# Shaping a nanobody against an Undibacterium discoidin domain

A phenylalanine in a surface loop was the landmark of this site, offering an aromatic ring to pack against and a backbone open to hydrogen bonds. It belonged to the target, a discoidin domain-containing protein from Undibacterium, and the binder was a nanobody of 113 residues. Every structure and every effect on binding described here came from computation, not from experiment.

Target sequence: MVSGVLPRTVAKVIAYDSQTVSDGAANVLNDNPMNAWTSADSAFPHYLTVDLGGVRQVNGLSYLPKQEARSNIYEGNIANYQVLVSLDAINWSLMGQGSWAKTISMSSVNFSTVNARYVKLLALSEVNGGRVVSAAEVRVLGS

Starting nanobody: QVQLQESGGGLVQPGGSLRLSCAASGTIFIILAMGWYRQAPGKERELVASIFSNGSTSYAESVEGRFTISRDNVKNTLYLQMNSLKPEDTAMYYCRDFITDSWGQGTQVTVSS

This is the structural model for those sequences.
Amino acid sequence: MVSGVLPRTVAKVIAYDSQTVSDGAANVLNDNPMNAWTSADSAFPHYLTVDLGGVRQVNGLSYLPKQEARSNIYEGNIANYQVLVSLDAINWSLMGQGSWAKTISMSSVNFSTVNARYVKLLALSEVNGGRVVSAAEVRVLGS
Amino acid sequence: QVQLQESGGGLVQPGGSLRLSCAASGTIFIILAMGWYRQAPGKERELVASIFSNGSTSYAESVEGRFTISRDNVKNTLYLQMNSLKPEDTAMYYCRDFITDSWGQGTQVTVSS
């Protein structure tokens, strides 16, 4: 079974908890690591939902943190996360969870292949205990 | 579809306590990610507390240490224990399921002497 990035031209972000004016949630799918989604400063969760444009065989998700550095290059990095999938956006299954380390590199989670159309990345914490998360890219993996 | 119904609001004196409940119904339901919002007159809705499937929680700074979110997965009920209430906590309180984006109808909490 070959895992790779699922088609992105038909994928859309269809839901999110919050975003800033300059850093909208759609930026996670545009293959431009120099822009990003940034959430509002609020209690968790911060999340986004991707519609893959059809039912796909999904087996993972990768996350690229915001690449534009300020005084703290890890500011906004997701730490504790969950990945949920759904065929209908009504019935959801938790497929992956964990905590990502501080890095500017891509982080990933892989799980058993499942048929899904919708994928939700749910952030539960930020690496420094902050209340804002960001993402330059979110890539859904599968075959 | 998940239906959410809040209860337990009311009038309380400053320094007092209230416990809000949010009953989830419709189908068998396991609480995966739910929270409480509040909205004071003329203000935007504000997320005050969340609980996740692994038991971890998140709170707004304004309520941390005073409010405690919890759940009962057998009863499919979300709770908010509110202690040391202040007039600033006066608001309509709503529960939300973050997975389905479902909202309850709200329950009024009023803190006044």

Residues are numbered sequentially along each chain, not by an antibody scheme. In the starting model, the nanobody's second binding loop, CDR2, lay against that phenylalanine, target Phe44, while CDR3 reached target Pro45, Tyr47, Leu84 and Trp92. Each round made one swap in the incumbent, the best nanobody so far.

## Round 1: Asn54→Gly

Grafting Asn54→Gly onto the starting design greatly loosened its predicted grip. Asn54, in CDR2, had only grazed target Gln82, Gln97 and Leu124, yet the glycine variant could not be placed reliably on the target. Such light contacts did not explain so large a loss, and the swap was dropped.

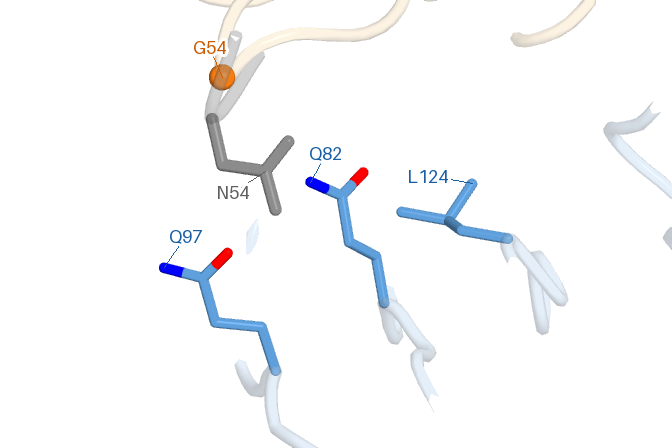
Asn54→Gly near target Gln82, Gln97 and Leu124, with the old side chain in gray, the new residue in orange and the target's residues in blue. Here and below, any dashes link polar atoms that lie close in one sampled model; the description keeps to bonds found in a majority of the models.

## Round 2: Asn54→Gln

Asn54→Gln appeared highly detrimental to predicted binding. Glutamine kept the amide and added a methylene, but no dependable complex emerged. Since removing and lengthening the side chain both failed, asparagine may have supported the shape of the CDR2 turn. It stayed.

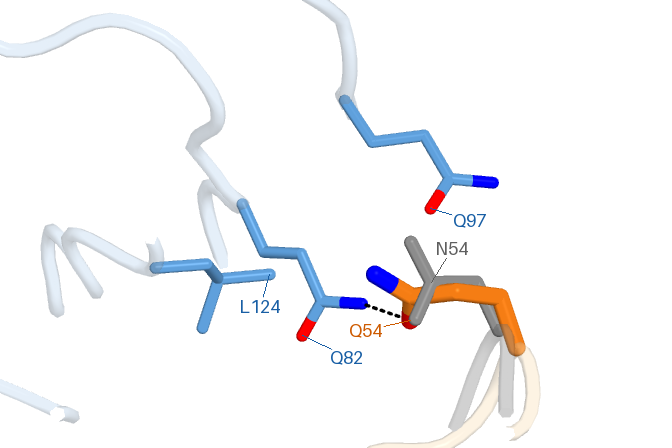
Asn54→Gln beside target Gln82, Gln97 and Leu124.

## Round 3: Ser50→Asn

Given Ser50→Asn, the variant was expected to fall far short of the incumbent in binding. Ser50, in CDR2, had hydrogen-bonded to the backbone of target Phe44; with asparagine, the binding mode became uncertain. A backbone partner has little freedom to move aside, so the longer amide probably did not fit. Serine was retained.

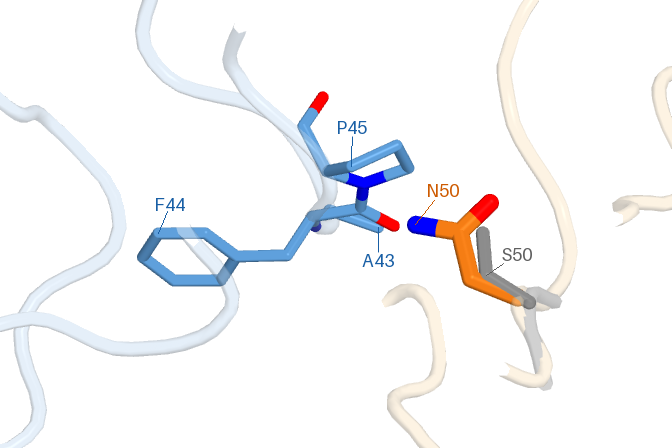
Ser50→Asn, with the variant laid onto the earlier pose, near target Ala43, Phe44 and Pro45.

## Round 4: Ser58→Lys

Introducing Ser58→Lys sharply decreased predicted affinity. Ser58, also in CDR2, had both rested against target Phe44 and hydrogen-bonded to its backbone. The lysine variant found no convincing placement, perhaps because a long, charged chain could not stand in for a compact hydroxyl. The starting design remained the incumbent.

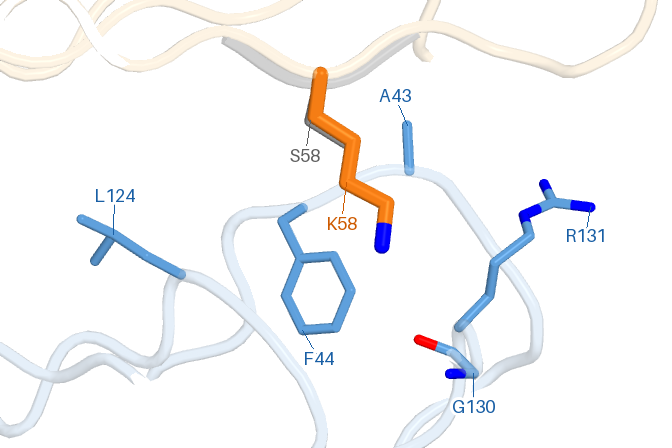
Ser58→Lys, overlaid on the earlier pose, with target Ala43, Phe44, Leu124, Gly130 and Arg131.

## Round 5: Phe98→His

The model said Phe98→His strengthened the interface. In CDR3, histidine packed against target Pro45 as phenylalanine had. Nearby, binder Ile99 gained contact with target Leu122, while binder Asp101 lost its hydrogen bond to target Tyr47. The smaller ring may have let the loop settle differently while still presenting a flat face to the proline. His98 was carried forward.

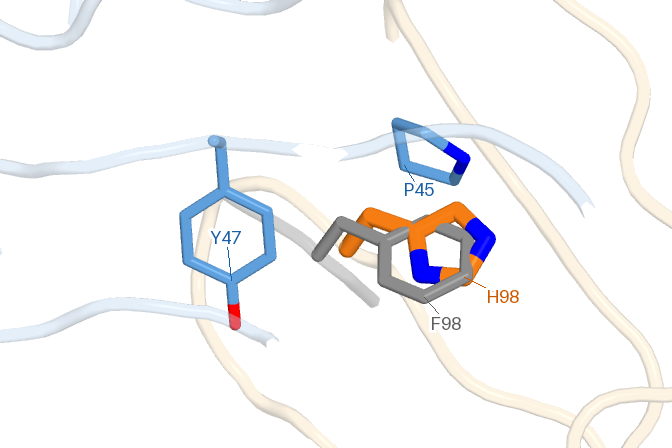
Phe98→His beside target Pro45 and Tyr47.

## Round 6: Met34→Ser

Grafting Met34→Ser onto the new incumbent severely loosened its modelled grip. Met34, in CDR1, had made no lasting contact with the target, so contacts did not explain why the variant lacked a clear binding mode. This position usually points into a nanobody's core, where serine could have left a cavity beneath the loops. Methionine was kept.

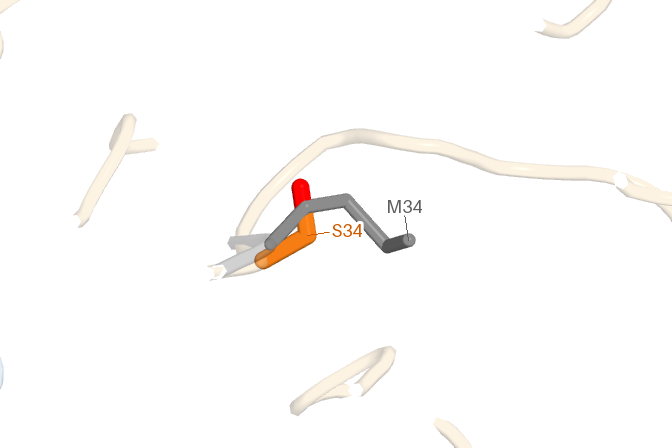
Met34→Ser, overlaid on the earlier pose, with no target residue near enough to draw.

## Round 7: Ser58→Asn

Ser58→Asn appeared very harmful to computed binding. Serine's packing and backbone hydrogen bond at target Phe44 gave way to an uncertain complex, and the swap was discarded. Asparagine is neutral, so lysine's charge could not account for both failures here; size was the likelier common cause.

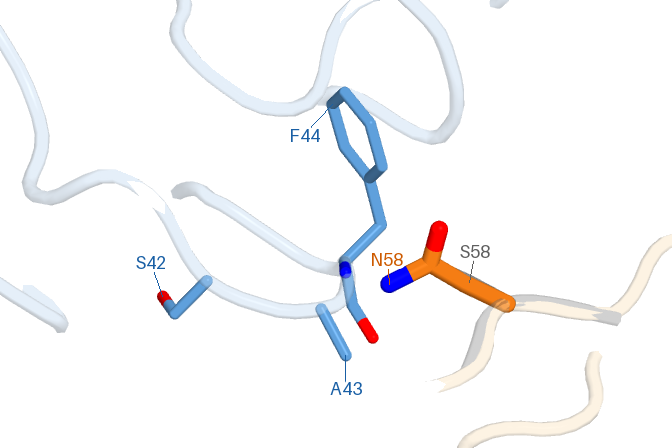
Ser58→Asn, superimposed on the earlier pose, near target Ser42, Ala43 and Phe44.

## Round 8: Phe52→Leu

With Phe52→Leu, the variant was expected to bind far less well than the incumbent. Phe52, in CDR2, had nestled against target Phe44, Pro45 and Leu124. Leucine is also hydrophobic but yielded no trustworthy placement, suggesting that this patch needed the broad face of a ring. Phe52 stayed.

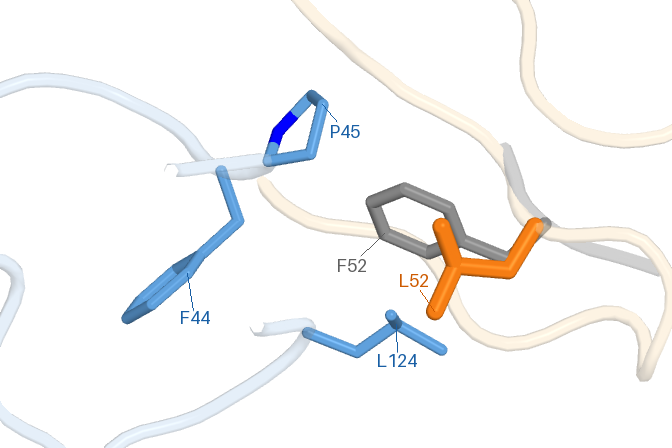
Phe52→Leu, laid onto the earlier pose, with target Phe44, Pro45 and Leu124.

## Round 9: Ser58→His

Introducing Ser58→His greatly decreased computed affinity. Histidine can form hydrogen bonds, but no reliable arrangement replaced serine's close fit against target Phe44. Lysine, asparagine and histidine differ in chemistry and are all larger than serine, which again pointed to limited room. The incumbent stood.

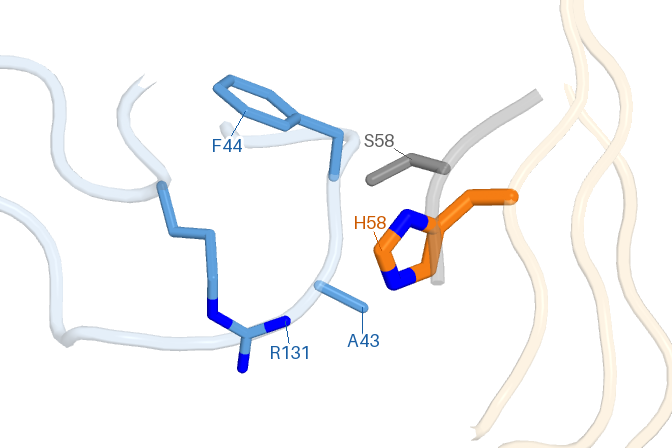
Ser58→His near target Ala43, Phe44 and Arg131.

## Round 10: Ile99→Val

According to the model, Ile99→Val weakened the interface. Ile99, in CDR3, had touched target Leu84, Trp92 and Leu122. Valine, one carbon smaller, kept Leu84 and Trp92 but no longer reached Leu122. A new contact between binder Leu32 and target Leu94 apparently did not make up for the reduced coverage, and isoleucine was retained.

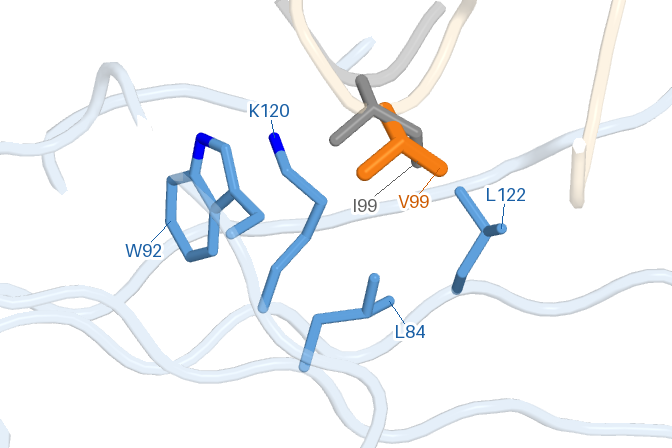
Ile99→Val among target Leu84, Trp92, Lys120 and Leu122.

## Round 11: Ile99→Gln

Grafting Ile99→Gln onto the incumbent drastically loosened its predicted hold. Where isoleucine had covered target Leu84, Trp92 and Leu122, glutamine gave no well-defined complex and was rejected. Burying an amide against nonpolar groups costs hydrogen bonds to water, which may explain why it fared worse than valine.

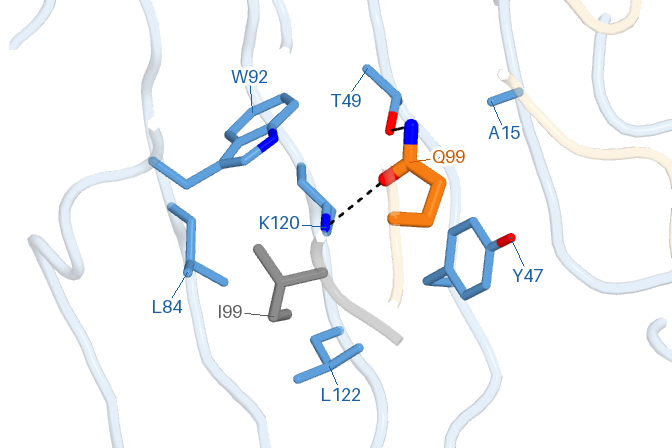
Ile99→Gln with surrounding target residues, including Tyr47, Leu84, Trp92, Lys120 and Leu122.

## Round 12: Ser50→Asn

Ser50→Asn, now tried alongside binder His98, again appeared strongly detrimental to predicted binding. With serine's hydrogen bond to the target Phe44 backbone removed, the nanobody's position was once more unresolved. The change in CDR3 had evidently not relaxed this demand on CDR2, and Ser50 stayed.

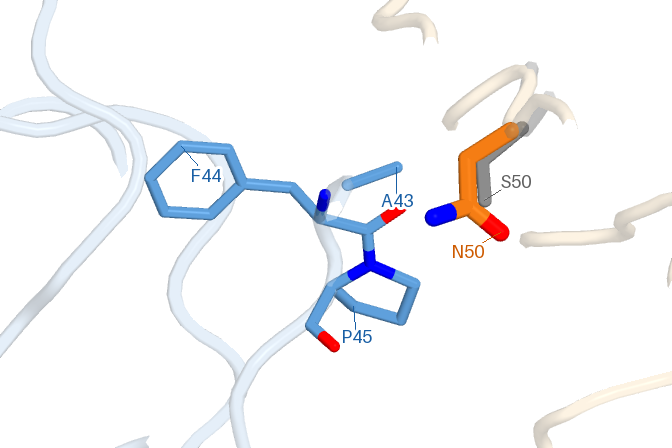
Ser50→Asn, superimposed on the earlier pose, beside target Ala43, Phe44 and Pro45.

## Round 13: Phe52→Met

Given Phe52→Met, the variant was expected to trail the incumbent in binding by a wide margin. Methionine is flexible and nonpolar, yet no credible fit replaced the ring's contacts with target Phe44, Pro45 and Leu124. As with leucine, hydrophobicity without a flat aromatic shape seemed insufficient, so the swap was dropped.

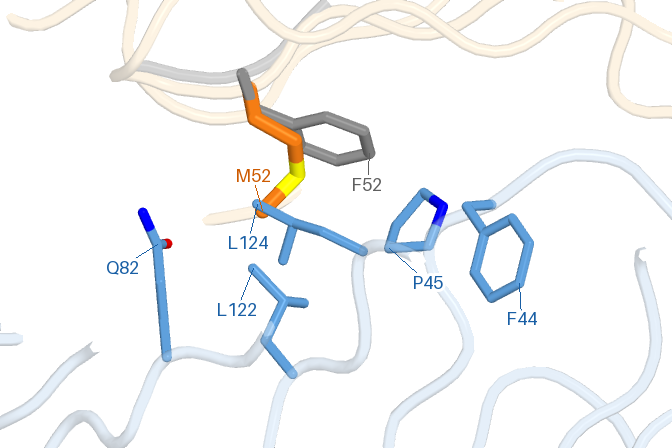
Phe52→Met, overlaid on the earlier pose, with target Phe44, Pro45, Gln82, Leu122 and Leu124.

## Round 14: Phe29→Ser

Introducing Phe29→Ser increased predicted affinity. Neither residue at this CDR1 position touched the target consistently, so contacts did not account for the gain. An effect on the loop's conformation was one possibility. Ser29 joined His98 in the incumbent.

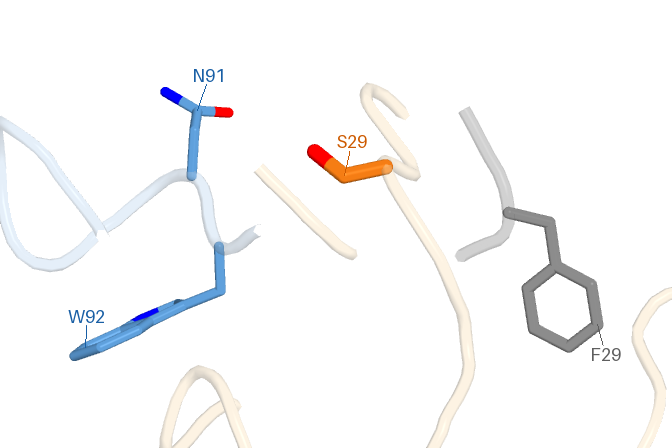
Phe29→Ser, with the old binder laid onto the new pose, near target Asn91 and Trp92.

## Round 15: Ile31→Lys

The model indicated that Ile31→Lys greatly strengthened the interface. Neither isoleucine nor lysine made a persistent target contact from this CDR1 position, so there was no salt bridge to credit. Binder Thr27 did gain packing against target Ile90, hinting at a shift in the loop, though that hardly explained the size of the gain. Lys31 was carried forward.

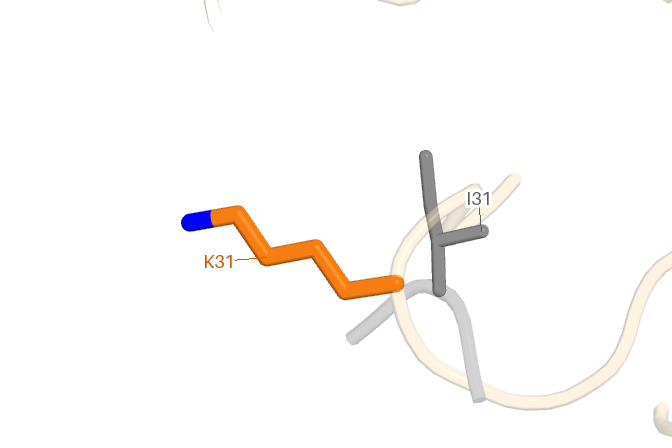
Ile31→Lys, with no target residue close enough to be shown.

## Round 16: His98→Asp

Grafting His98→Asp onto the incumbent loosened its computed grip dramatically. Histidine had leaned on target Pro45, whereas the aspartate variant had no settled placement. Both phenylalanine and histidine had offered the proline a ring, and a short, charged carboxylate was probably a poor substitute. His98 remained.

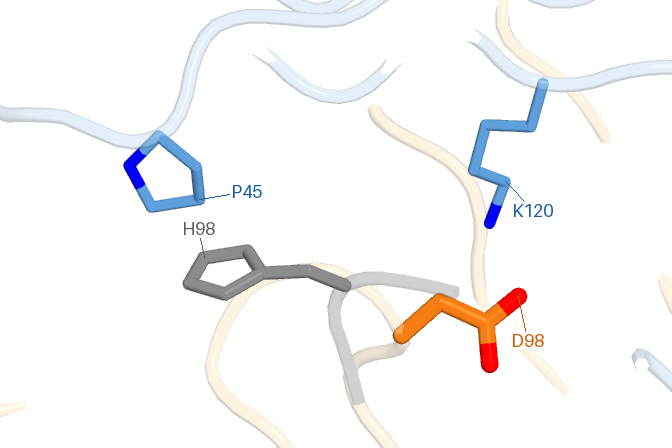
His98→Asp near target Pro45 and Lys120.

## Round 17: Asp101→Glu

Asp101→Glu appeared beneficial to predicted binding. By this stage Asp101, in CDR3, had recovered its hydrogen bond to target Tyr47. Glutamate kept that bond and also packed against the tyrosine, plausibly because its extra methylene supplied reach and nonpolar surface without changing the charge. The swap was kept.

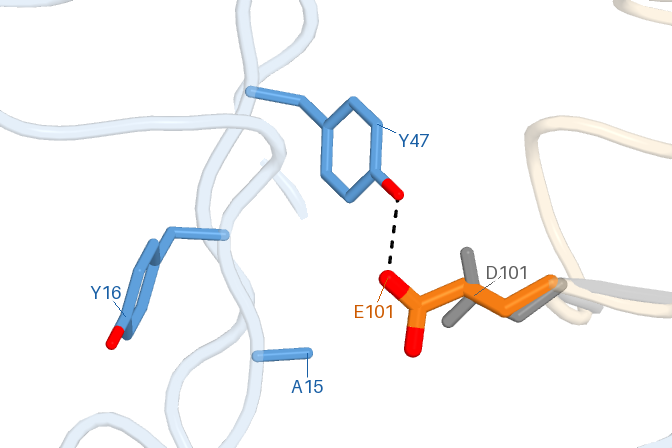
Asp101→Glu beside target Ala15, Tyr16 and Tyr47.

## The resulting nanobody

The best design combined Phe29→Ser, Ile31→Lys, Phe98→His and Asp101→Glu, and was predicted to bind far better than the start.

Final sequence: QVQLQESGGGLVQPGGSLRLSCAASGTISIKLAMGWYRQAPGKERELVASIFSNGSTSYAESVEGRFTISRDNVKNTLYLQMNSLKPEDTAMYYCRDHITESWGQGTQVTVSS

Its interface was modelled with confidence and preserved the original CDR2 contacts. Binder Ile99 now also packed against target Lys120 and formed a backbone hydrogen bond with it. Binder Leu32 met target Leu84, and binder Tyr59 and Glu61 engaged target Arg131. The contact between binder Thr27 and target Ile90 did not persist.

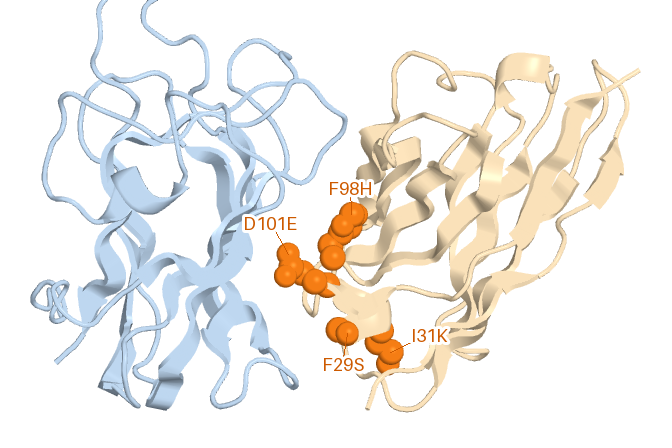
The whole final complex, with the target in pale blue, the binder in pale orange and the side chains that differ from the start as orange spheres.

## What this target wanted from a binder

Around target Phe44, the predictions favored small hydroxyl side chains at binder positions 50 and 58 to bond with the backbone, and an aromatic ring at 52 to span target Phe44, Pro45 and Leu124. In CDR3 they favored a ring at 98 against target Pro45, preferably histidine; isoleucine at 99 to cover target Leu84, Trp92 and Leu122; and glutamate at 101 against target Tyr47. Binder Leu47, Ser53 and Arg96 contacted target Ala43, Gln82 and Tyr47, respectively, but were never varied.

Away from direct contact, the predictions preferred serine at binder position 29 and lysine at 31 to the original hydrophobic residues. They argued against enlarging binder Ser50 or Ser58, giving up the ring at 52 or 98, and making 99 shorter or polar. They also favored keeping binder Met34 and Asn54, which resisted the replacements tried despite having little or no contact with the target.